Engineer: The target is the sulfurtransferase-like selenium metabolism protein YedF, from Bacillales: MVIDYTLDLRGEPCPFPVIYSLETLKDMKKGEVLQVIADCPASFKNVPEEVVKHGYTLAKEPYKDGQDLYFFIQV

The starting nanobody is: QVQLVESGGGLVQPGGSLRLSCAASGFTYDIYRDNWVRQPPGKGLEWVSGINGDGNRKTYADSVEGRFTIIRDNDKKMVYLQMTSLKTEDTAVYYCARLELKKGGPGTFHEGQGTQVTVSS

In silico complex, binder last:
């Protein structure tokens, strides 16, 4: 999997990881992959749910590394 | 090195207008997205508006749509928030924030120090 862009949102409170992820995806080209890193716990459920609802797909299953949450979203 | 400096805040009556400015220097990169975010007294941060690097895609929170306009002037390296029909619930510290993304590398996220907007009789 080739990651085209990385968006590091650690330190941002919920729901900003969802908001910034969706707004960034709208600027990306079809087929590109965005890696998102966040640390507000609700993002682990909310980021995948909202990006899928908006028609994007998960290029890889989200995972946790300590407090850090990792997402991989394909346009 | 990106620096974001907000200005233009102040005291204004309900129904009034105000224009916030965000000076942004030190730009690089493939994707820019500028945002206005606000923090009302005693509340959490609330996203207000965003604009892409070309200025052709603008987005607004439902609570401000139709009243606020985000504007980008790339020649002057400025982003503005034109606020009209202001309400007391618009009272907040307003911050500009920038997302910068570069292919193959880490993106960056920057926030300014904020400017106070007070809407009161």
């Amino acid at each position: 999997m080739v990651i085209d862009y990385t968006l590091d949102l650690r330190g941002e409170p919920c729901p900003f990881p969802v908001i910034y992820s969706l707004e960034t995806l709208k600027d990306m080209k079809k087929g590109e992959v965005l890696q998102v890193i966040a640390d507000c716990p609700a993002s682990f459920k909310n980021v995948p749910e909202e990006v899928v609802k908006h028609g994007y797909t998960l290029a890889k299953e989200p995972y946790k590394d300590g407090q850090d949450l990792y997402f991989f979203i394909q346009v | 090195q990106v620096q974001l400096v907000e200005s233009g805040g102040g005291l204004v009556q309900p129904g009034g207008s105000l224009r916030l400015s965000c000076a942004a220097s030190g730009f690089t990169y493939d994707i820019y997205r500028d945002n206005w975010v606000r923090q009302p007294p005693g509340k959490g941060l609330e996203w207000v508006s965003g604009i892409n690097g070309d200025g052709n895609r603008k987005t607004y929170a439902d609570s401000v749509e139709g009243r606020f306009t985000i504007i980008r002037d790339n020649d002057k390296k400025m982003v503005y928030l034109q606020m009209t029909s202001l309400k007391t619930e618009d009272t907040a510290v307003y911050y500009c924030a920038r997302l910068e993304l570069k292919k193959g590398g880490p993106g960056t996220f920057h926030e300014g120090q904020g400017t106070q907007v007070t809407v009161s009789s």

Analyst: Every structure and binding verdict here comes from computation rather than measurement.

Engineer: The first round changes binder Ile31 to Met. What happens?

Analyst: It is expected to make little difference, so the starting design remains the baseline. Met keeps Ile's contact with target Tyr5 and also reaches Asp27 and Met28, without evident benefit.

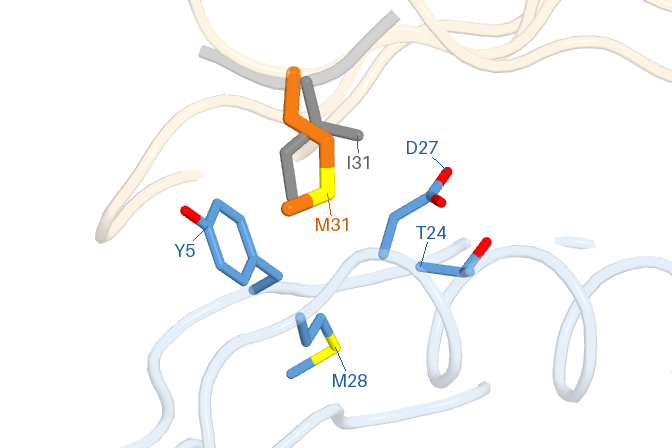
Ile31 to Met, with the old side chain gray, the new one orange, and target Tyr5, Thr24, Asp27 and Met28 blue. Dashes in these pictures mark polar contacts in a single prediction; the text follows the consensus of the predictions, so the two can differ.

Engineer: What about binder Asp30 to Glu with Gly107 to His?

Analyst: The pair is expected to hurt and is dropped. Glu30 gains a hydrogen bond to target Tyr5, while His107 keeps glycine's backbone bond to target Thr6 and adds Leu7 and Asp8 contacts. Losses elsewhere may outweigh this: binder Asn35 leaves target Tyr20, and binder Phe109 leaves target Glu12.

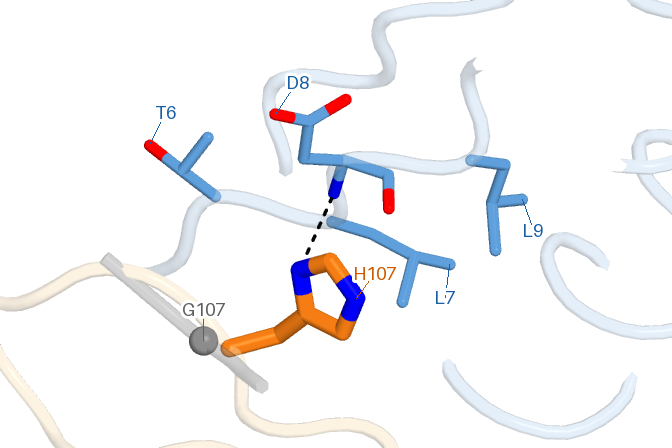
Gly107 to His, beside target Thr6, Leu7 and Asp8.

Engineer: And binder Asp30 to Pro with Leu99 to Arg?

Analyst: Predicted binding hardly moves, so neither stays. Position 30 goes from grazing target Tyr5 to no stable contact. Arg99 keeps Leu's contact with target Tyr20, reaches Leu9 and forms a salt bridge with Glu12, but other binder residues lose packing, perhaps cancelling the gain.

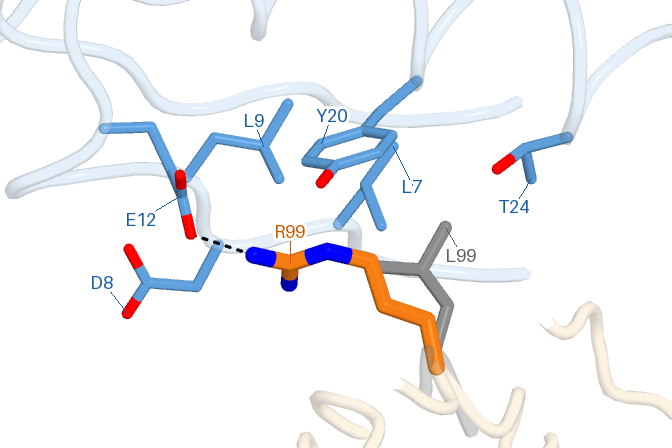
Leu99 to Arg, near target Leu9, Glu12 and Tyr20.

Engineer: How does binder Lys103 to Arg fare?

Analyst: It is expected to be neutral, and Lys remains. Both form salt bridges with target Asp4 and Glu32, and Arg's extra hydrogen bond to target Tyr5 seems to add little.

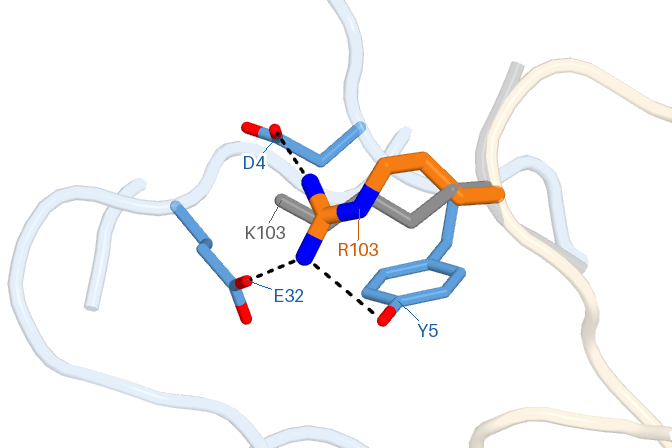
Lys103 to Arg, with target Asp4, Tyr5 and Glu32.

Engineer: What does binder Leu101 to Lys do?

Analyst: That is expected to hurt, so Leu stays. Leu rests against target Tyr5, Leu7 and Thr24, a largely nonpolar patch that probably disfavors a charge. Lys cannot be placed reliably, leaving this explanation tentative.

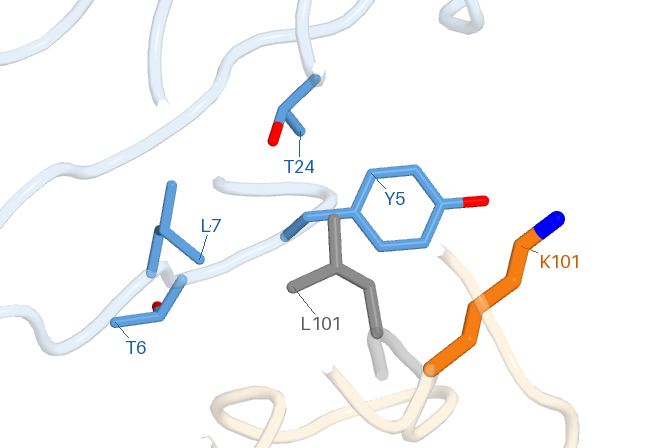
Leu101 to Lys, near target Tyr5, Leu7 and Thr24.

Engineer: Suppose we change binder Asn35 to Gln and Gly107 to Tyr?

Analyst: Together they are expected to hurt, and the baseline stands. Gln35 touches target Tyr20 as Asn does, but Tyr107 loses glycine's backbone hydrogen bond to target Thr6. A bulky ring may disrupt pairing with that strand, though neither replacement appears alone.

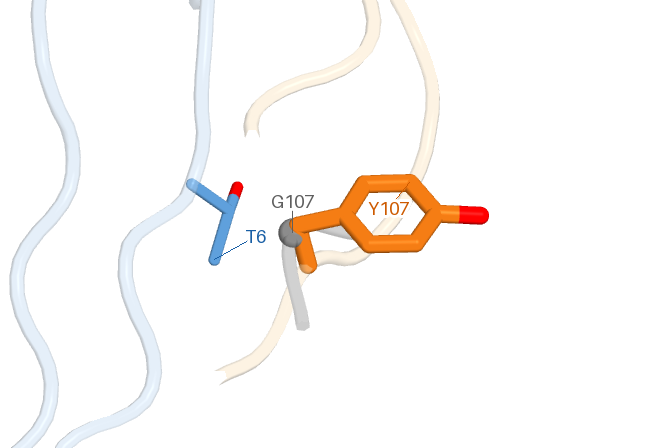
Gly107 to Tyr, beside target Thr6.

Engineer: And binder Thr59 to Ser?

Analyst: No real change is expected, so Thr remains. Ser preserves the hydrogen bond to target Glu23 and gives up the packing, suggesting that Thr's methyl group contributes little.

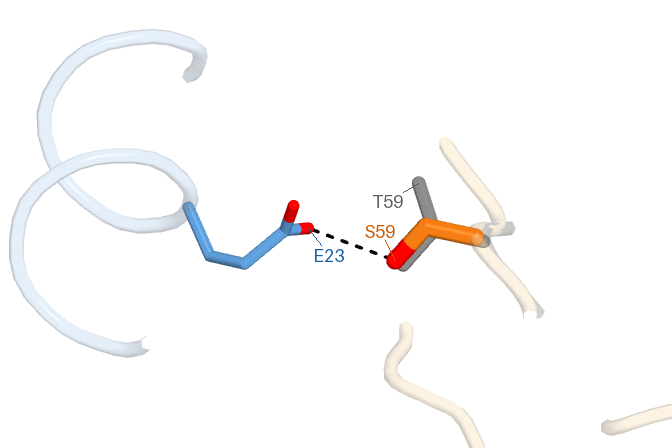
Thr59 to Ser, beside target Glu23.

Engineer: What comes of binder Pro106 to His?

Analyst: The prediction is about level, and Pro stays. His lies against target Thr6, which Pro only brushes, but the closer contact brings no apparent advantage.

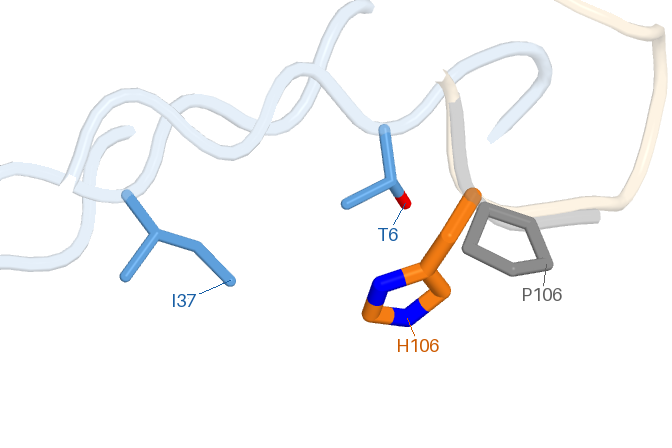
Pro106 to His, with target Thr6 and Ile37.

Engineer: What about binder Arg33 to Phe?

Analyst: This replacement is expected to help and enters the baseline. Arg forms salt bridges with Glu23 and Asp27 on the target helix, whereas Phe keeps only the packing against Glu23. Binder Asn52 gains a hydrogen bond to target Asp27 and binder Asp30 settles against target Tyr5, while binder Thr59 loses target Glu23. A ring may suit this spot because it covers the helix without burying another charge.

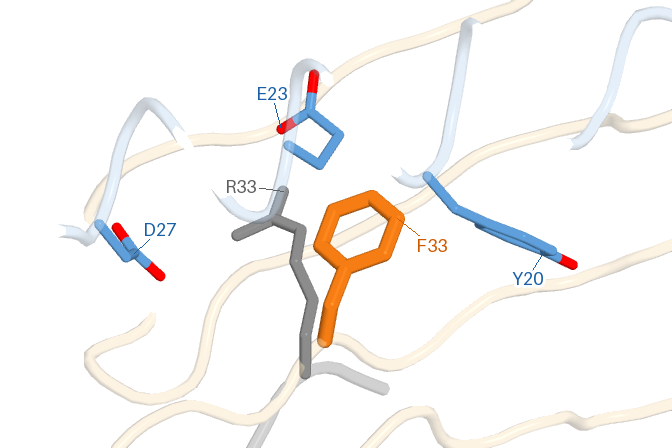
Arg33 to Phe, facing target Tyr20, Glu23 and Asp27.

Engineer: How about binder Asp30 to Glu with Phe33 to Lys?

Analyst: They are expected to hurt greatly, and both are discarded. Glu30 loses most of Asp's contact with target Tyr5. Lys33 still touches target Glu23, bonds to its backbone and forms a salt bridge with target Asp27. This round cannot separate their effects.

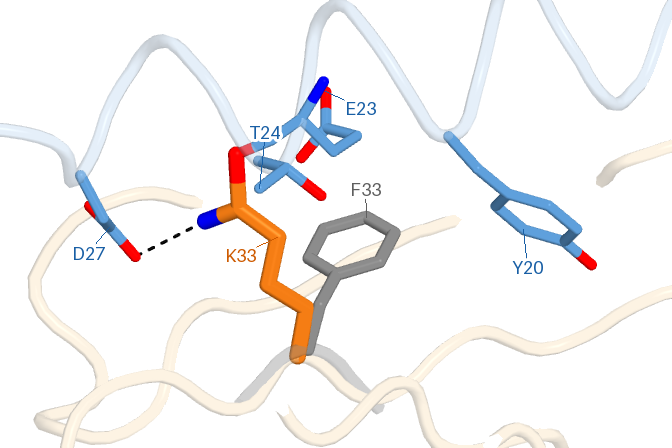
Phe33 to Lys, facing target Tyr20, Glu23, Thr24 and Asp27.

Engineer: And binder Ile31 to Leu?

Analyst: Leu is expected to help and is carried forward. In this baseline Ile touches target Tyr5, Asp27 and Met28, and Leu keeps the first two. The benefit may be indirect: binder Phe33 now also covers target Thr24 and Asp27, and binder Asn35 regains target Tyr20, although binder Arg57 loses its bonds to target Glu23.

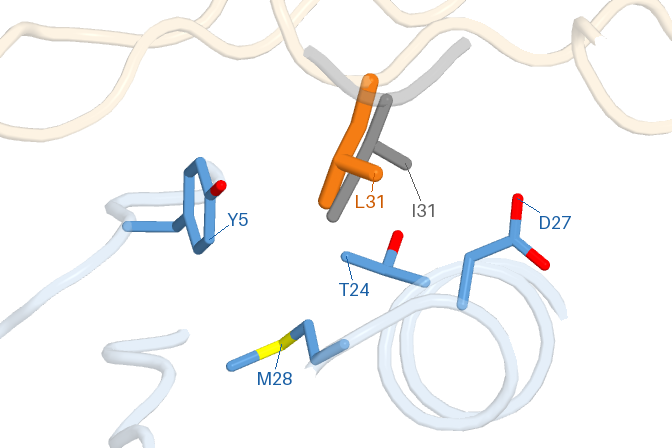
Ile31 to Leu, near target Tyr5, Asp27 and Met28.

Engineer: What happens with binder Leu31 to Trp and Phe109 to Arg?

Analyst: The combination is expected to hurt, so neither is kept. Trp31 leaves target Tyr5 to lie along Glu23, Thr24 and Asp27. Arg109 retains Phe's contacts with target Glu12 and Tyr20, adding a salt bridge and a hydrogen bond. Binder Phe33 loses target Thr24 and Asp27, so Trp may be competing for that surface.

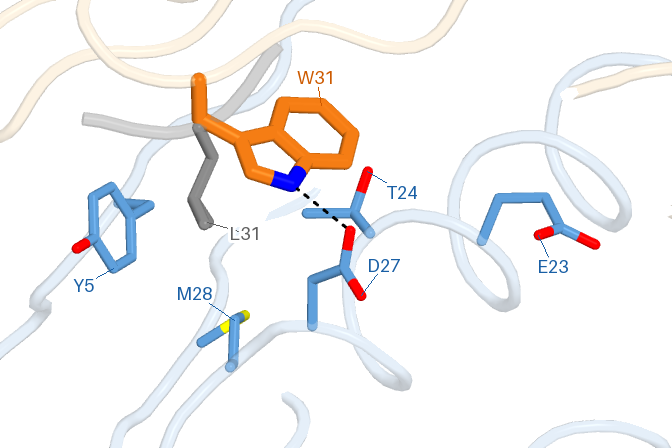
Leu31 to Trp, near target Tyr5, Glu23, Thr24 and Asp27.

Engineer: How does binder Lys103 to Asn compare?

Analyst: It is expected to neither help nor hurt, and Lys stays. Asn still lies against target Asp4 and Tyr5 but lacks the salt bridges to Asp4 and Glu32, which suggests they are dispensable.

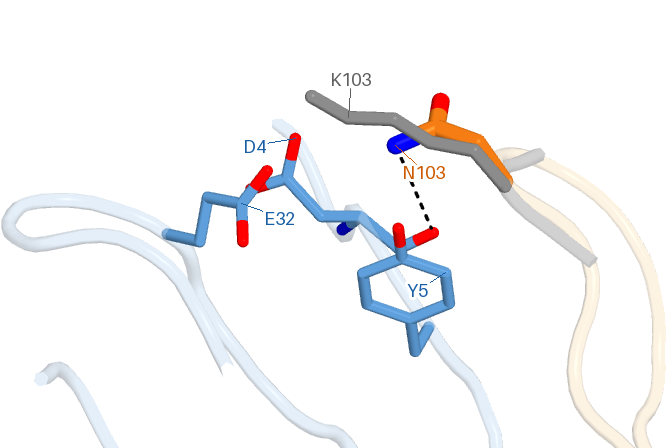
Lys103 to Asn, with target Asp4, Tyr5 and Glu32.

Engineer: And binder Arg57 to Glu with Lys103 to Ile?

Analyst: These are expected to hurt, leaving the baseline unchanged. Glu57 pairs with the charge of target Lys26 but loses Arg's hydrogen bond to that residue's backbone and its salt bridge to target Asp27. Ile103 keeps only target Tyr5, losing Asp4 and Glu32. Either replacement could be responsible.

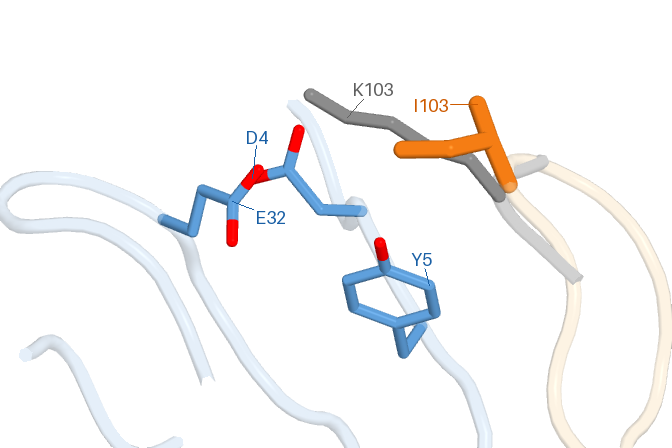
Lys103 to Ile, with target Asp4, Tyr5 and Glu32.

Engineer: What does binder Phe33 to Lys do alone?

Analyst: It is expected to hurt badly, so Phe remains. The ring spans target Glu23, Thr24 and Asp27, while Lys forms salt bridges with both acids but packs only against Glu23. With Arg also ranking below Phe, charge pairing here probably fails to repay the cost of stripping water from the charges.

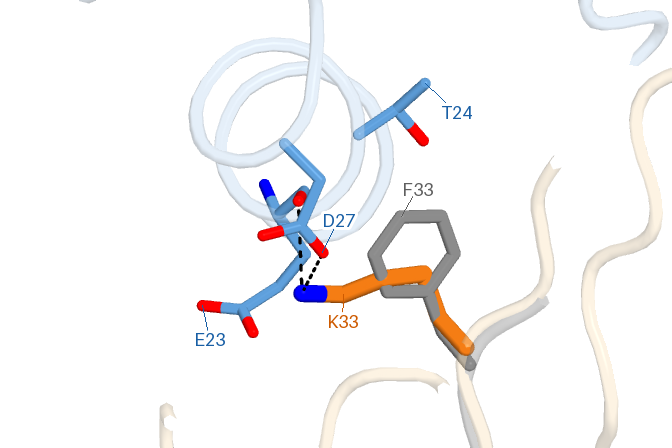
Phe33 to Lys, facing target Glu23, Thr24 and Asp27.

Engineer: What about binder Gly50 to Tyr?

Analyst: Tyr is expected to hurt severely, and Gly stays. Gly scarcely reaches target Glu23, whereas Tyr presses against it. That contact does not explain the loss, though crowding is possible.

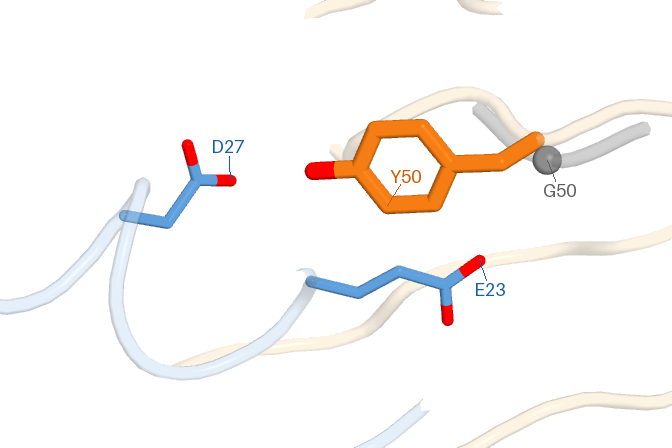
Gly50 to Tyr, near target Glu23 and Asp27.

Engineer: And binder Leu99 to His with Phe109 to Val?

Analyst: The pair is expected to help, and both join the baseline. His99 keeps Leu's packing with target Leu7 and Tyr20, reaches Glu23, and hydrogen-bonds to Thr24 and the Tyr20 backbone. Val109, like Phe, touches target Glu12 and Tyr20. Backbone pairing shifts too: binder Gly107 gains target Asp8, while binder Gly104 loses target Asp4. Histidine's mix of packing and polarity may suit the helix, but neither replacement can be credited alone.

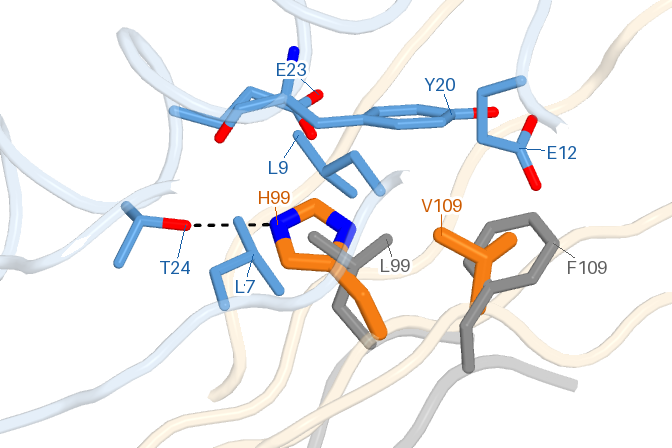
Leu99 to His and Phe109 to Val, with target Leu7, Glu12, Tyr20, Glu23 and Thr24.

Engineer: Which design ranks best overall?

Analyst: The one carrying Leu31, Phe33, His99 and Val109 has a confidently modelled interface and is predicted to bind far better than the start: QVQLVESGGGLVQPGGSLRLSCAASGFTYDLYFDNWVRQPPGKGLEWVSGINGDGNRKTYADSVEGRFTIIRDNDKKMVYLQMTSLKTEDTAVYYCARHELKKGGPGTVHEGQGTQVTVSS

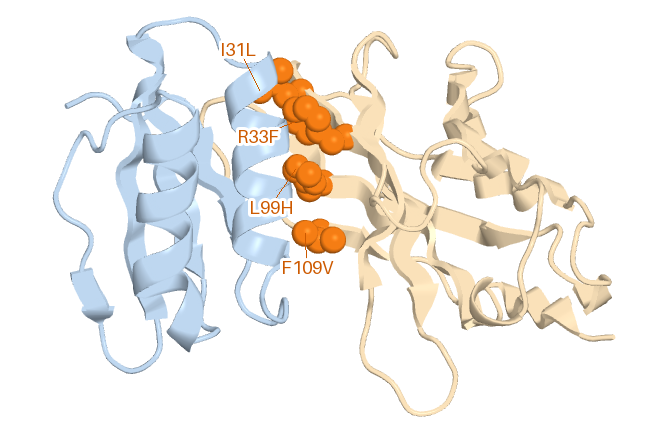
The final complex, with the target pale blue, the binder pale orange, and side chains that differ from the start as orange spheres.

Engineer: What does this target want from a binder?

Analyst: The predictions favor uncharged packing across the target's helix and neighboring strand, despite their acidic residues. The clearest preferences are an aromatic ring at binder position 33 over target Glu23, Thr24 and Asp27, and leucines at binder positions 31 and 101 against target Tyr5. Binder His99 and Val109 are favored as a pair around target Tyr20.

In the model, binder Gly107 pairs with the target strand's backbone, and binder Arg57 holds target Lys26 and Asp27. Keeping both looks prudent, although the evidence comes from paired replacements. Binder Val37, Leu45 and Trp47 cover target Phe16 but are never varied, while binder position 103 accepts Lys, Arg or Asn.

On the binder, the predictions argue against positive charge at 33, Lys at 101 and a bulky ring in place of Gly50. Extra salt bridges or contacts alone do not reliably improve predicted binding.